Student: The target is a glycosyl transferase family 3 N-terminal domain-containing protein from the Parcubacteria group.

Target sequence: MGHPFAKMFETALSKSTPTDNAVLTEAMRLLGKGYSPEEIFSVLERMSHGRLDDDETEILVEAVEEFETYRP

Starting nanobody, numbered sequentially like the target: QVQLQESGGGLVQAGGSLRLSCVASGRTISLDNVVWFRQAPGKERKFVAAILSGSLIYAESVKGRFTISRDNAKNTVHLQMNSLKPEDTAVYYCHSRDLETGEQYWGKGTQVTVSS

Co-folded model of the target and the binder:
Amino acid sequence: MGHPFAKMFETALSKSTPTDNAVLTEAMRLLGKGYSPEEIFSVLERMSHGRLDDDETEILVEAVEEFETYRP
Amino acid sequence: QVQLQESGGGLVQAGGSLRLSCVASGRTISLDNVVWFRQAPGKERKFVAAILSGSLIYAESVKGRFTISRDNAKNTVHLQMNSLKPEDTAVYYCHSRDLETGEQYWGKGTQVTVSS
């Protein structure tokens, strides 16, 4: 039972590469629609913890770090 | 050190247009991922538009009026701003993150003022 953004980000994660971070792209689209950077950040941060796959972790951490710069 | 520089701001009447540019100074870095923000006095910094590995993203408040683009030959990112409104008045900043090193760069900002 995850946050609705989490399902969207899991799908994007499966499409991501080191040079095309689809998670970040989807997160930015949510930001453009007016969703809270804090809400987006907290979902991304939660997803980045406890993952066994290092590549998934790196993609999520990049998105987390980018969204940290957008928080007030 | 690398620093981003914005240019193209100014004073314009409502309905007018401005074209902002973002370039890196110092050593050359790739501007594959660039985000524009704006900040009015006393307000939070707000997202405007981004180019992320070729994907173009816009805040709803600027969709259809602003266009972000990248000139690869000049390693420059532009923000074309049309149909400007007084609520677009702000300092506009570009931000980029070097994909290889993870370092983040900000510009000093360029003032955009839209009068009624």
């Amino acid at each position: 039972m995850g946050h609705p953004f989490a399902k969207m980000f899991e799908t994007a994660l499966s499409k991501s590469t080191p040079t095309d971070n689809a998670v970040l792209t989807e997160a930015m689209r949510l930001l453009g629609k007016g969703y809270s950077p804090e809400e987006i950040f907290s979902v991304l941060e939660r997803m980045s913890h406890g993952r066994l796959d290092d590549d998934e972790t790196e993609i999520l951490v990049e998105a987390v770090e980018e969204f940290e710069t957008y928080r007030p | 050190q690398v620093q981003l520089q914005e240019s193209g701001g100014g004073l314009v009447q409502a309905g007018g247009s401005l074209r902002l540019s973002c370039v890196a100074s110092g050593r050359t870095i790739s501007l594959d991922n660039v985000v524009w923000f704006r900040q009015a006095p006393g307000k939070e910094r707000k997202f405007v538009a981004a180019i992320l590995s070729g994907s173009l993203i816009y805040a709803e408040s600027v969709k259809g009026r602003f266009t972000i683009s990248r000139d690869n030959a000049k390693n420059t990112v532009h923000l074309q701003m049309n149909s400007l409104k007084p609520e677009d008045t702000a300092v506009y900043y570009c931000h980029s993150r070097d994909l290889e090193t993870g370092e983040q760069y900000w510009g000093k900002g360029t003032q955009v003022t839209v009068s009624s």

Tutor: All structures and binding outcomes here are computed predictions, not measurements.

Student: The first step is S55Y+I57L, in the binder's CDR2 loop. Ser55 grazes target Thr25 and Arg29, while Ile57 rests on target Met28 and Arg29. What happens?

Tutor: A large predicted loss, with no reliable binding pose. Tyrosine may be too bulky, or leucine the wrong shape. The starting design remains the baseline.

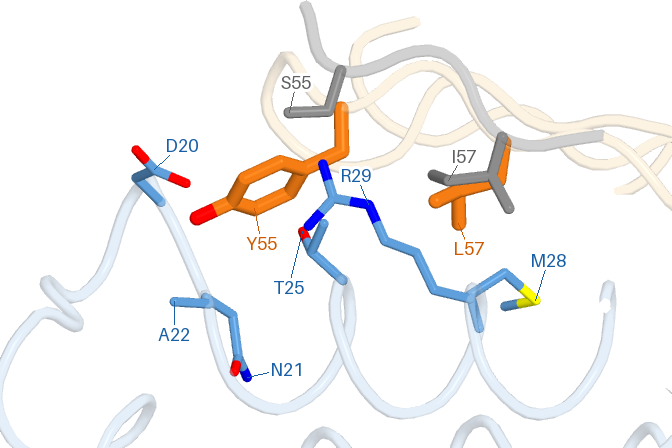
S55Y+I57L overlaid on the earlier pose near target Thr25, Met28 and Arg29, with old side chains gray, new ones orange and target residues blue. In every panel, a dashed line is a polar contact in that particular model; a bond that most other predictions lack is treated as absent in the text.

Student: And L52G+S53W, in the same loop? Leu52 lies against target Leu24 and Met28, and Ser53 hydrogen-bonds to the target's Thr19 backbone.

Tutor: The pair is predicted to be very harmful, and again no trustworthy pose emerges. Glycine removes a hydrophobic side chain and tryptophan may crowd the target's loop; either could be responsible.

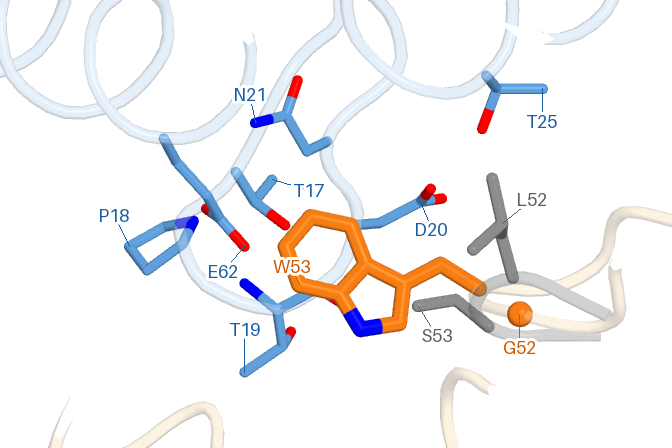
L52G+S53W overlaid on the earlier pose near target Thr19, Asp20 and Thr25.

Student: What about L52R+Y58R? Besides Leu52, it replaces Tyr58, which brushes target Gly32.

Tutor: A predicted loss. Arg52 keeps target Leu24 and forms a salt bridge with Glu62, while Arg58 still only brushes Gly32. Both position 52 and the binder's framework Phe47 lose target Met28, and Ser53 loses its hydrogen bond. The salt bridge apparently cannot compensate.

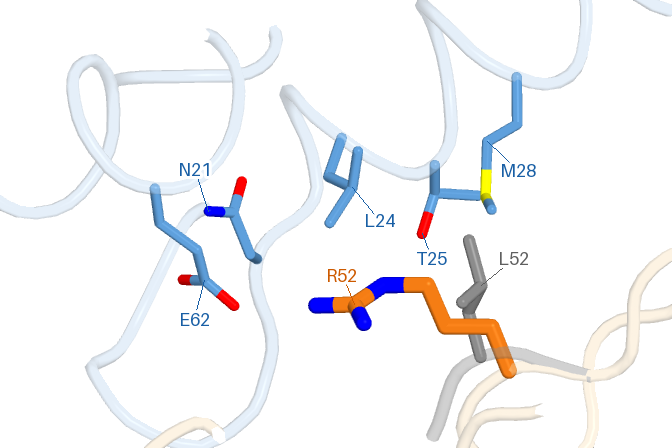
L52R near target Leu24, Met28 and Glu62.

Student: Next is V35Y+L52P+A59E. Val35 in CDR1 meets target Tyr70, Leu52 covers target Leu24 and Met28, and Ala59 in CDR2 skims target Gly32.

Tutor: The predicted loss is large, and the binder finds no dependable placement. Added bulk, proline's backbone constraint and a new charge are all possible causes.

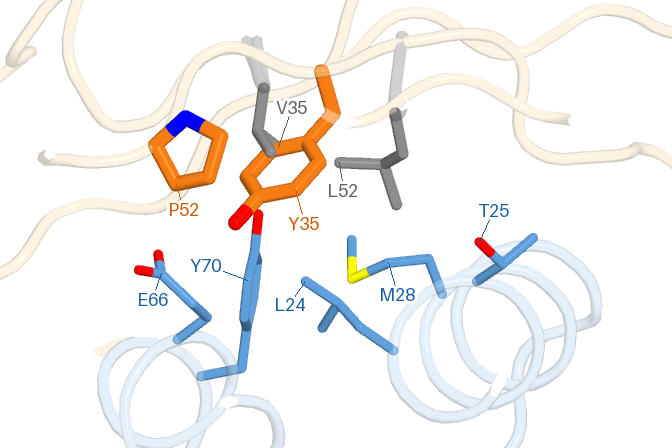
V35Y+L52P near target Leu24, Met28 and Tyr70.

Student: How does S53G+S55N fare? Ser53 has its bond to target Thr19, and Ser55 its light touch on target Thr25 and Arg29.

Tutor: It is predicted to be helpful and becomes the baseline. Gly53 makes no steady contact, but Asn55 settles against target Thr25. The binder's Val35 and Glu44 lose target Tyr70 and Pro72. Asparagine's longer reach may help, as may glycine's flexibility.

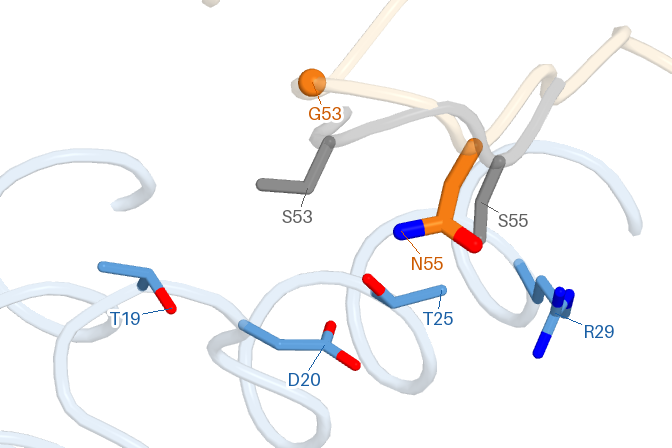
S53G+S55N near target Thr19, Asp20, Thr25 and Arg29.

Student: On that baseline, what does L52E+Y58R do? Leu52 still touches target Leu24 and Met28, and Tyr58 grazes target Gly32.

Tutor: It brings a predicted loss. Glu52 retains target Leu24 and hydrogen-bonds to Thr25 but gives up Met28, while Arg58 adds no contact. A charge probably suits this hydrophobic patch poorly, though Y58R could share the blame.

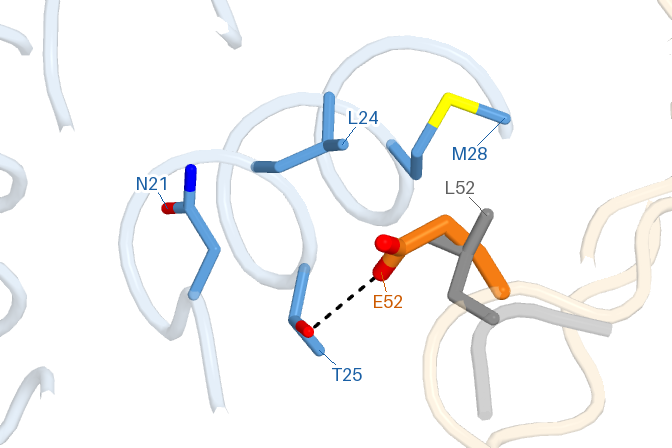
L52E near target Leu24, Thr25 and Met28.

Student: Then N33G+L52N+A59Y? Asn33 in CDR1 lightly touches target Leu24, beside Leu52's patch, and Ala59 skims target Gly32.

Tutor: These are predicted to be harmful. Gly33 has no lasting contact, Asn52 keeps only target Met28, and Tyr59 reaches target Gly34. The binder's Glu60 gains target Lys33, but its Phe47 loses Met28. Thinner hydrophobic coverage is a plausible cause.

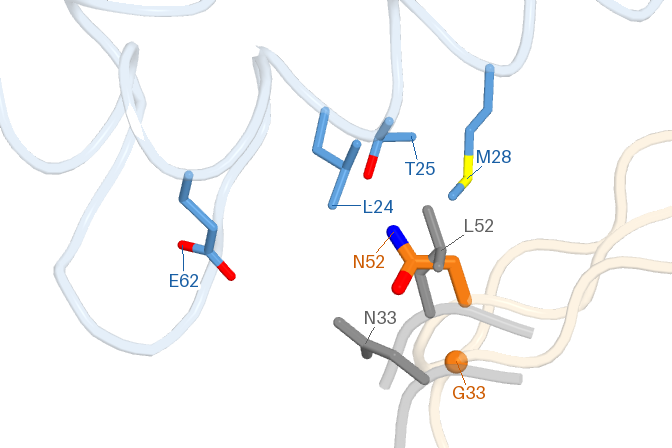
L52N+N33G near target Leu24 and Met28.

Student: What of T28S+N55S? The binder's Thr28 in CDR1 has no steady contact, and Asn55 leans on target Thr25.

Tutor: A predicted loss, despite added contacts with target Thr69, Tyr70 and Pro72. Ser28 stays unengaged, and Ser55 returns to grazing target Thr25 and Arg29. That points toward Asn55 mattering, although an indirect effect of T28S is possible.

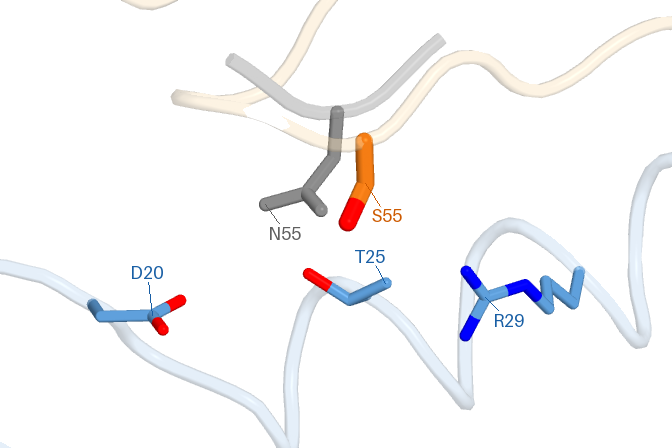
N55S near target Asp20, Thr25 and Arg29.

Student: Now R97V, in CDR3. Arg97 lies against target Glu65, hydrogen-bonds to its backbone and forms a salt bridge with target Glu66.

Tutor: This mutation alone causes a large predicted loss. Val97 merely rests on Glu66. Short and uncharged, it cannot replace those polar interactions, so this acidic stretch of helix seems to need a long, positive partner.

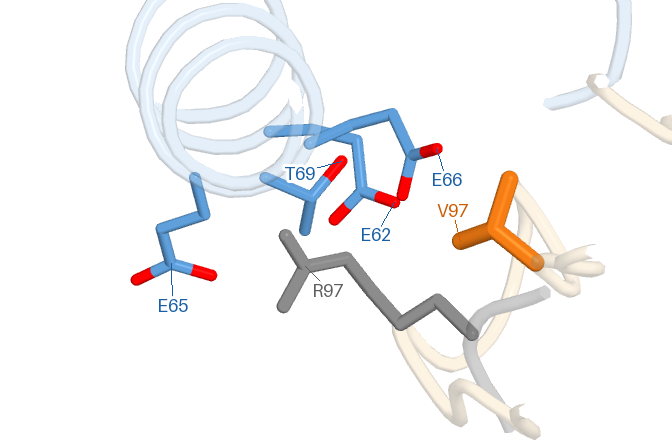
R97V near target Glu62, Glu65 and Glu66.

Student: And A59R by itself, where alanine hardly reaches target Gly32?

Tutor: It is predicted to be harmful. Arg59 touches Gly32 just as faintly, so the contacts don't explain the result.

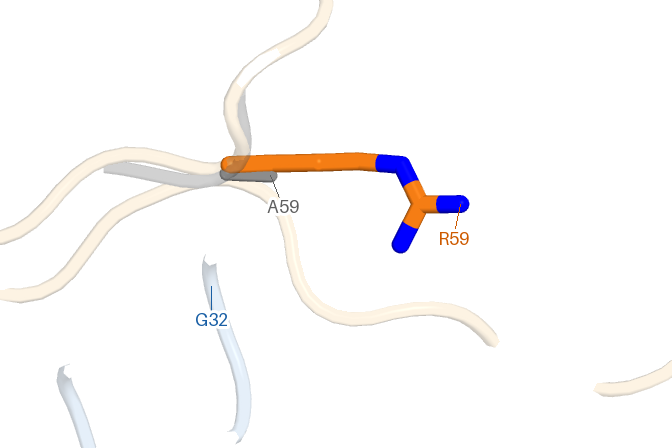
A59R beside target Gly32.

Student: What about L52I+N55G+A59G? The old residues meet target Leu24 and Met28, Thr25, and, faintly, Gly32, respectively.

Tutor: Together they give a large predicted loss. Ile52 keeps both partners and adds target Thr25, Gly55 only brushes target Arg29, and Gly59 still skims Gly32. Contacts with target Tyr70 and Pro72 also appear, so the contacts give no clear explanation. Two more glycines might leave CDR2 too flexible.

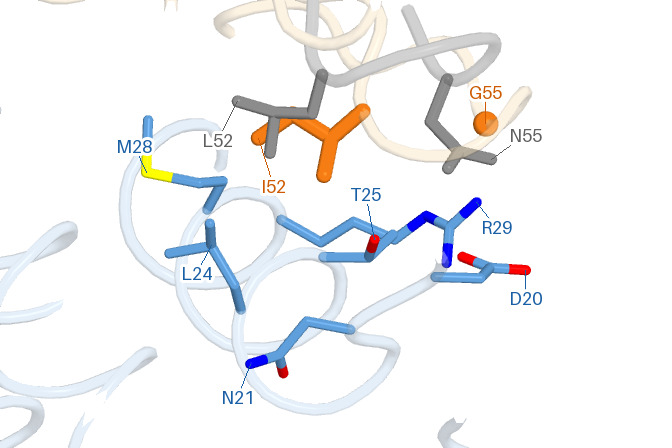
L52I+N55G near target Leu24, Thr25, Met28 and Arg29.

Student: Next comes N55S+Q104E. Asn55 sits on target Thr25, and Gln104 in CDR3 on target Thr69.

Tutor: The result is a predicted loss. Both replacements only graze the target, though the binder picks up target Tyr70 and Lys33 elsewhere. Losing asparagine may hurt again, and Glu104 may be repelled by the nearby target glutamates.

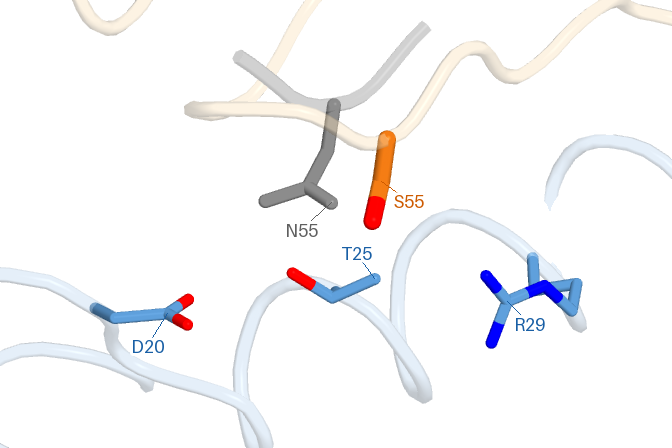
N55S near target Asp20, Thr25 and Arg29.

Student: How about L52A+Y58L+H95T? Leu52 covers its usual patch, Tyr58 brushes target Gly32, and His95 in CDR3 lightly touches target Glu66, Thr69 and Tyr70.

Tutor: That is predicted to be very harmful, leaving no credible pose. Alanine is probably too short to cover target Leu24 and Met28, but the other mutations may contribute.

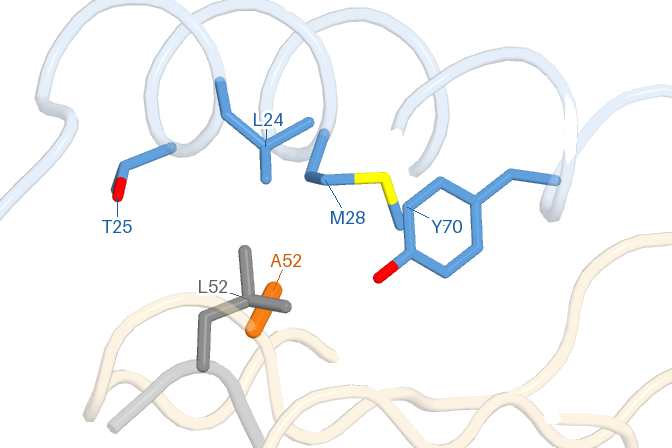
L52A near target Leu24, Thr25 and Met28.

Student: And I57V+R97K+Q104R? Ile57 rests on target Met28 and Arg29, Arg97 engages target Glu65 and Glu66, and Gln104 touches target Thr69.

Tutor: A predicted gain, making this the baseline. Val57 keeps both partners. Lys97 forms salt bridges with target Glu62 and Glu66, while Arg104 pairs with Glu66 and hydrogen-bonds to Thr69. The binder's Asn55 gains a hydrogen bond to target Asp20, and its Val35 regains target Tyr70. A second positive charge facing the acidic helix likely helps, though no mutation is isolated.

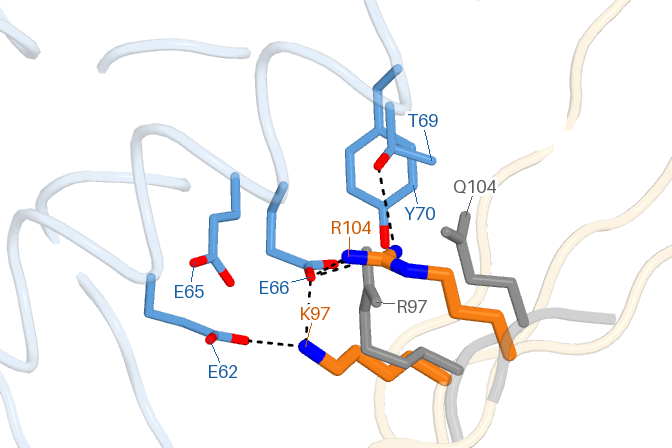
R97K+Q104R near target Glu62, Glu65, Glu66 and Thr69, with the old binder overlaid on the new pose.

Student: What does A59V do there? Ala59 still just skims target Gly32.

Tutor: It is predicted to be helpful and is carried into the baseline. Val59 fits against Gly32, although the binder's Arg45 loses a hydrogen bond to the target's Arg71 backbone. Glycine has no side chain, so compact valine plausibly fills a gap that long, charged arginine suits poorly.

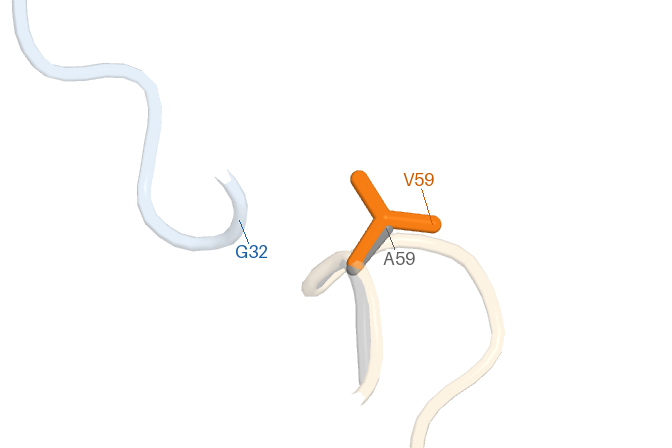
A59V beside target Gly32.

Student: Then L52N+L99I+R104V? Leu52 lies on target Leu24 and Met28, and Leu99 in CDR3 on target Thr19. Arg104 now bridges target Glu65 and Glu66 and bonds to Thr69.

Tutor: The predicted loss is large, and the pose shifts. Asn52 only grazes the target, Ile99 loses steady contact, and Val104 keeps just its packing on Thr69. The binder's His95 gains bonds to Thr69, but its Asn55 and Phe47 lose partners. Weakening both the hydrophobic and charged contacts probably explains it.

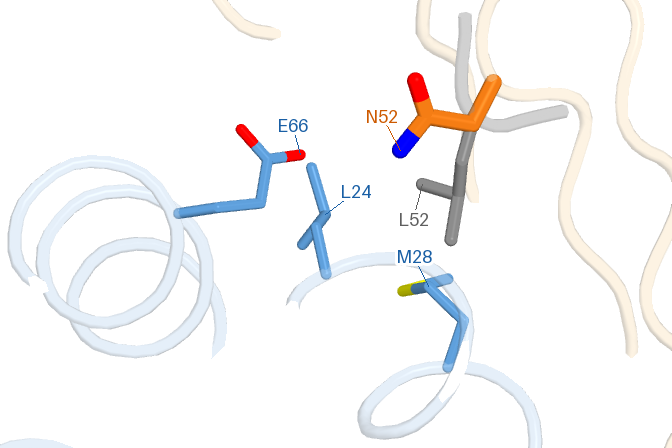
L52N near target Leu24, Met28 and Glu66, with the old binder overlaid on the new pose.

Student: Which design comes out best overall?

Tutor: The one carrying S53G+S55N+I57V+A59V+R97K+Q104R, a large predicted gain over the start, with a confidently modelled interface.

Its sequence: QVQLQESGGGLVQAGGSLRLSCVASGRTISLDNVVWFRQAPGKERKFVAAILGGNLVYVESVKGRFTISRDNAKNTVHLQMNSLKPEDTAVYYCHSKDLETGERYWGKGTQVTVSS

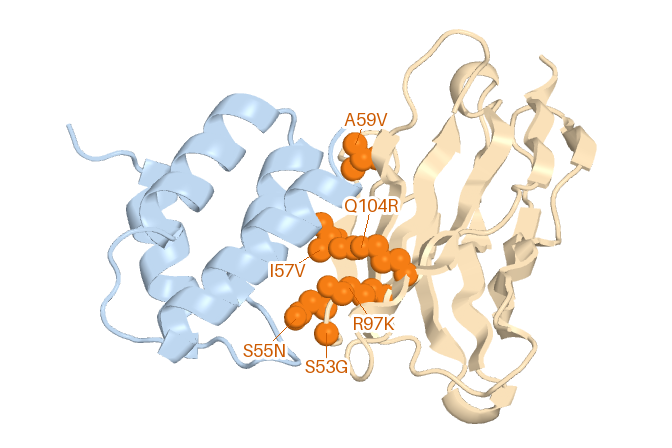
The whole final complex, with the target pale blue, the binder pale orange and side chains that differ from the start as orange spheres.

Student: So what does this target want from a binder?

Tutor: The predictions favor hydrophobic cover for the helix bearing target Leu24, Met28 and Gly32, supplied by the binder's Phe47, Leu52, Val57 and Val59. Every variant replacing Leu52 fares worse, though each carries other mutations too. Beside that patch, they favor Asn55 reaching target Asp20 and Thr25.

Facing target Glu62, Glu65 and Glu66, they favor long, positive side chains, here Lys97 and Arg104. The binder's Val35, Phe37 and His95 complete the interface around target Tyr70, while its Leu99 meets target Thr19 and its Glu60 makes a backbone hydrogen bond with target Gly32.

The clearest things to avoid are a short, uncharged residue at binder position 97 and arginine at 59. Less certainly, the predictions disfavor small or polar residues at 52, serine or glycine at 55, and an acidic or short hydrophobic residue at 104.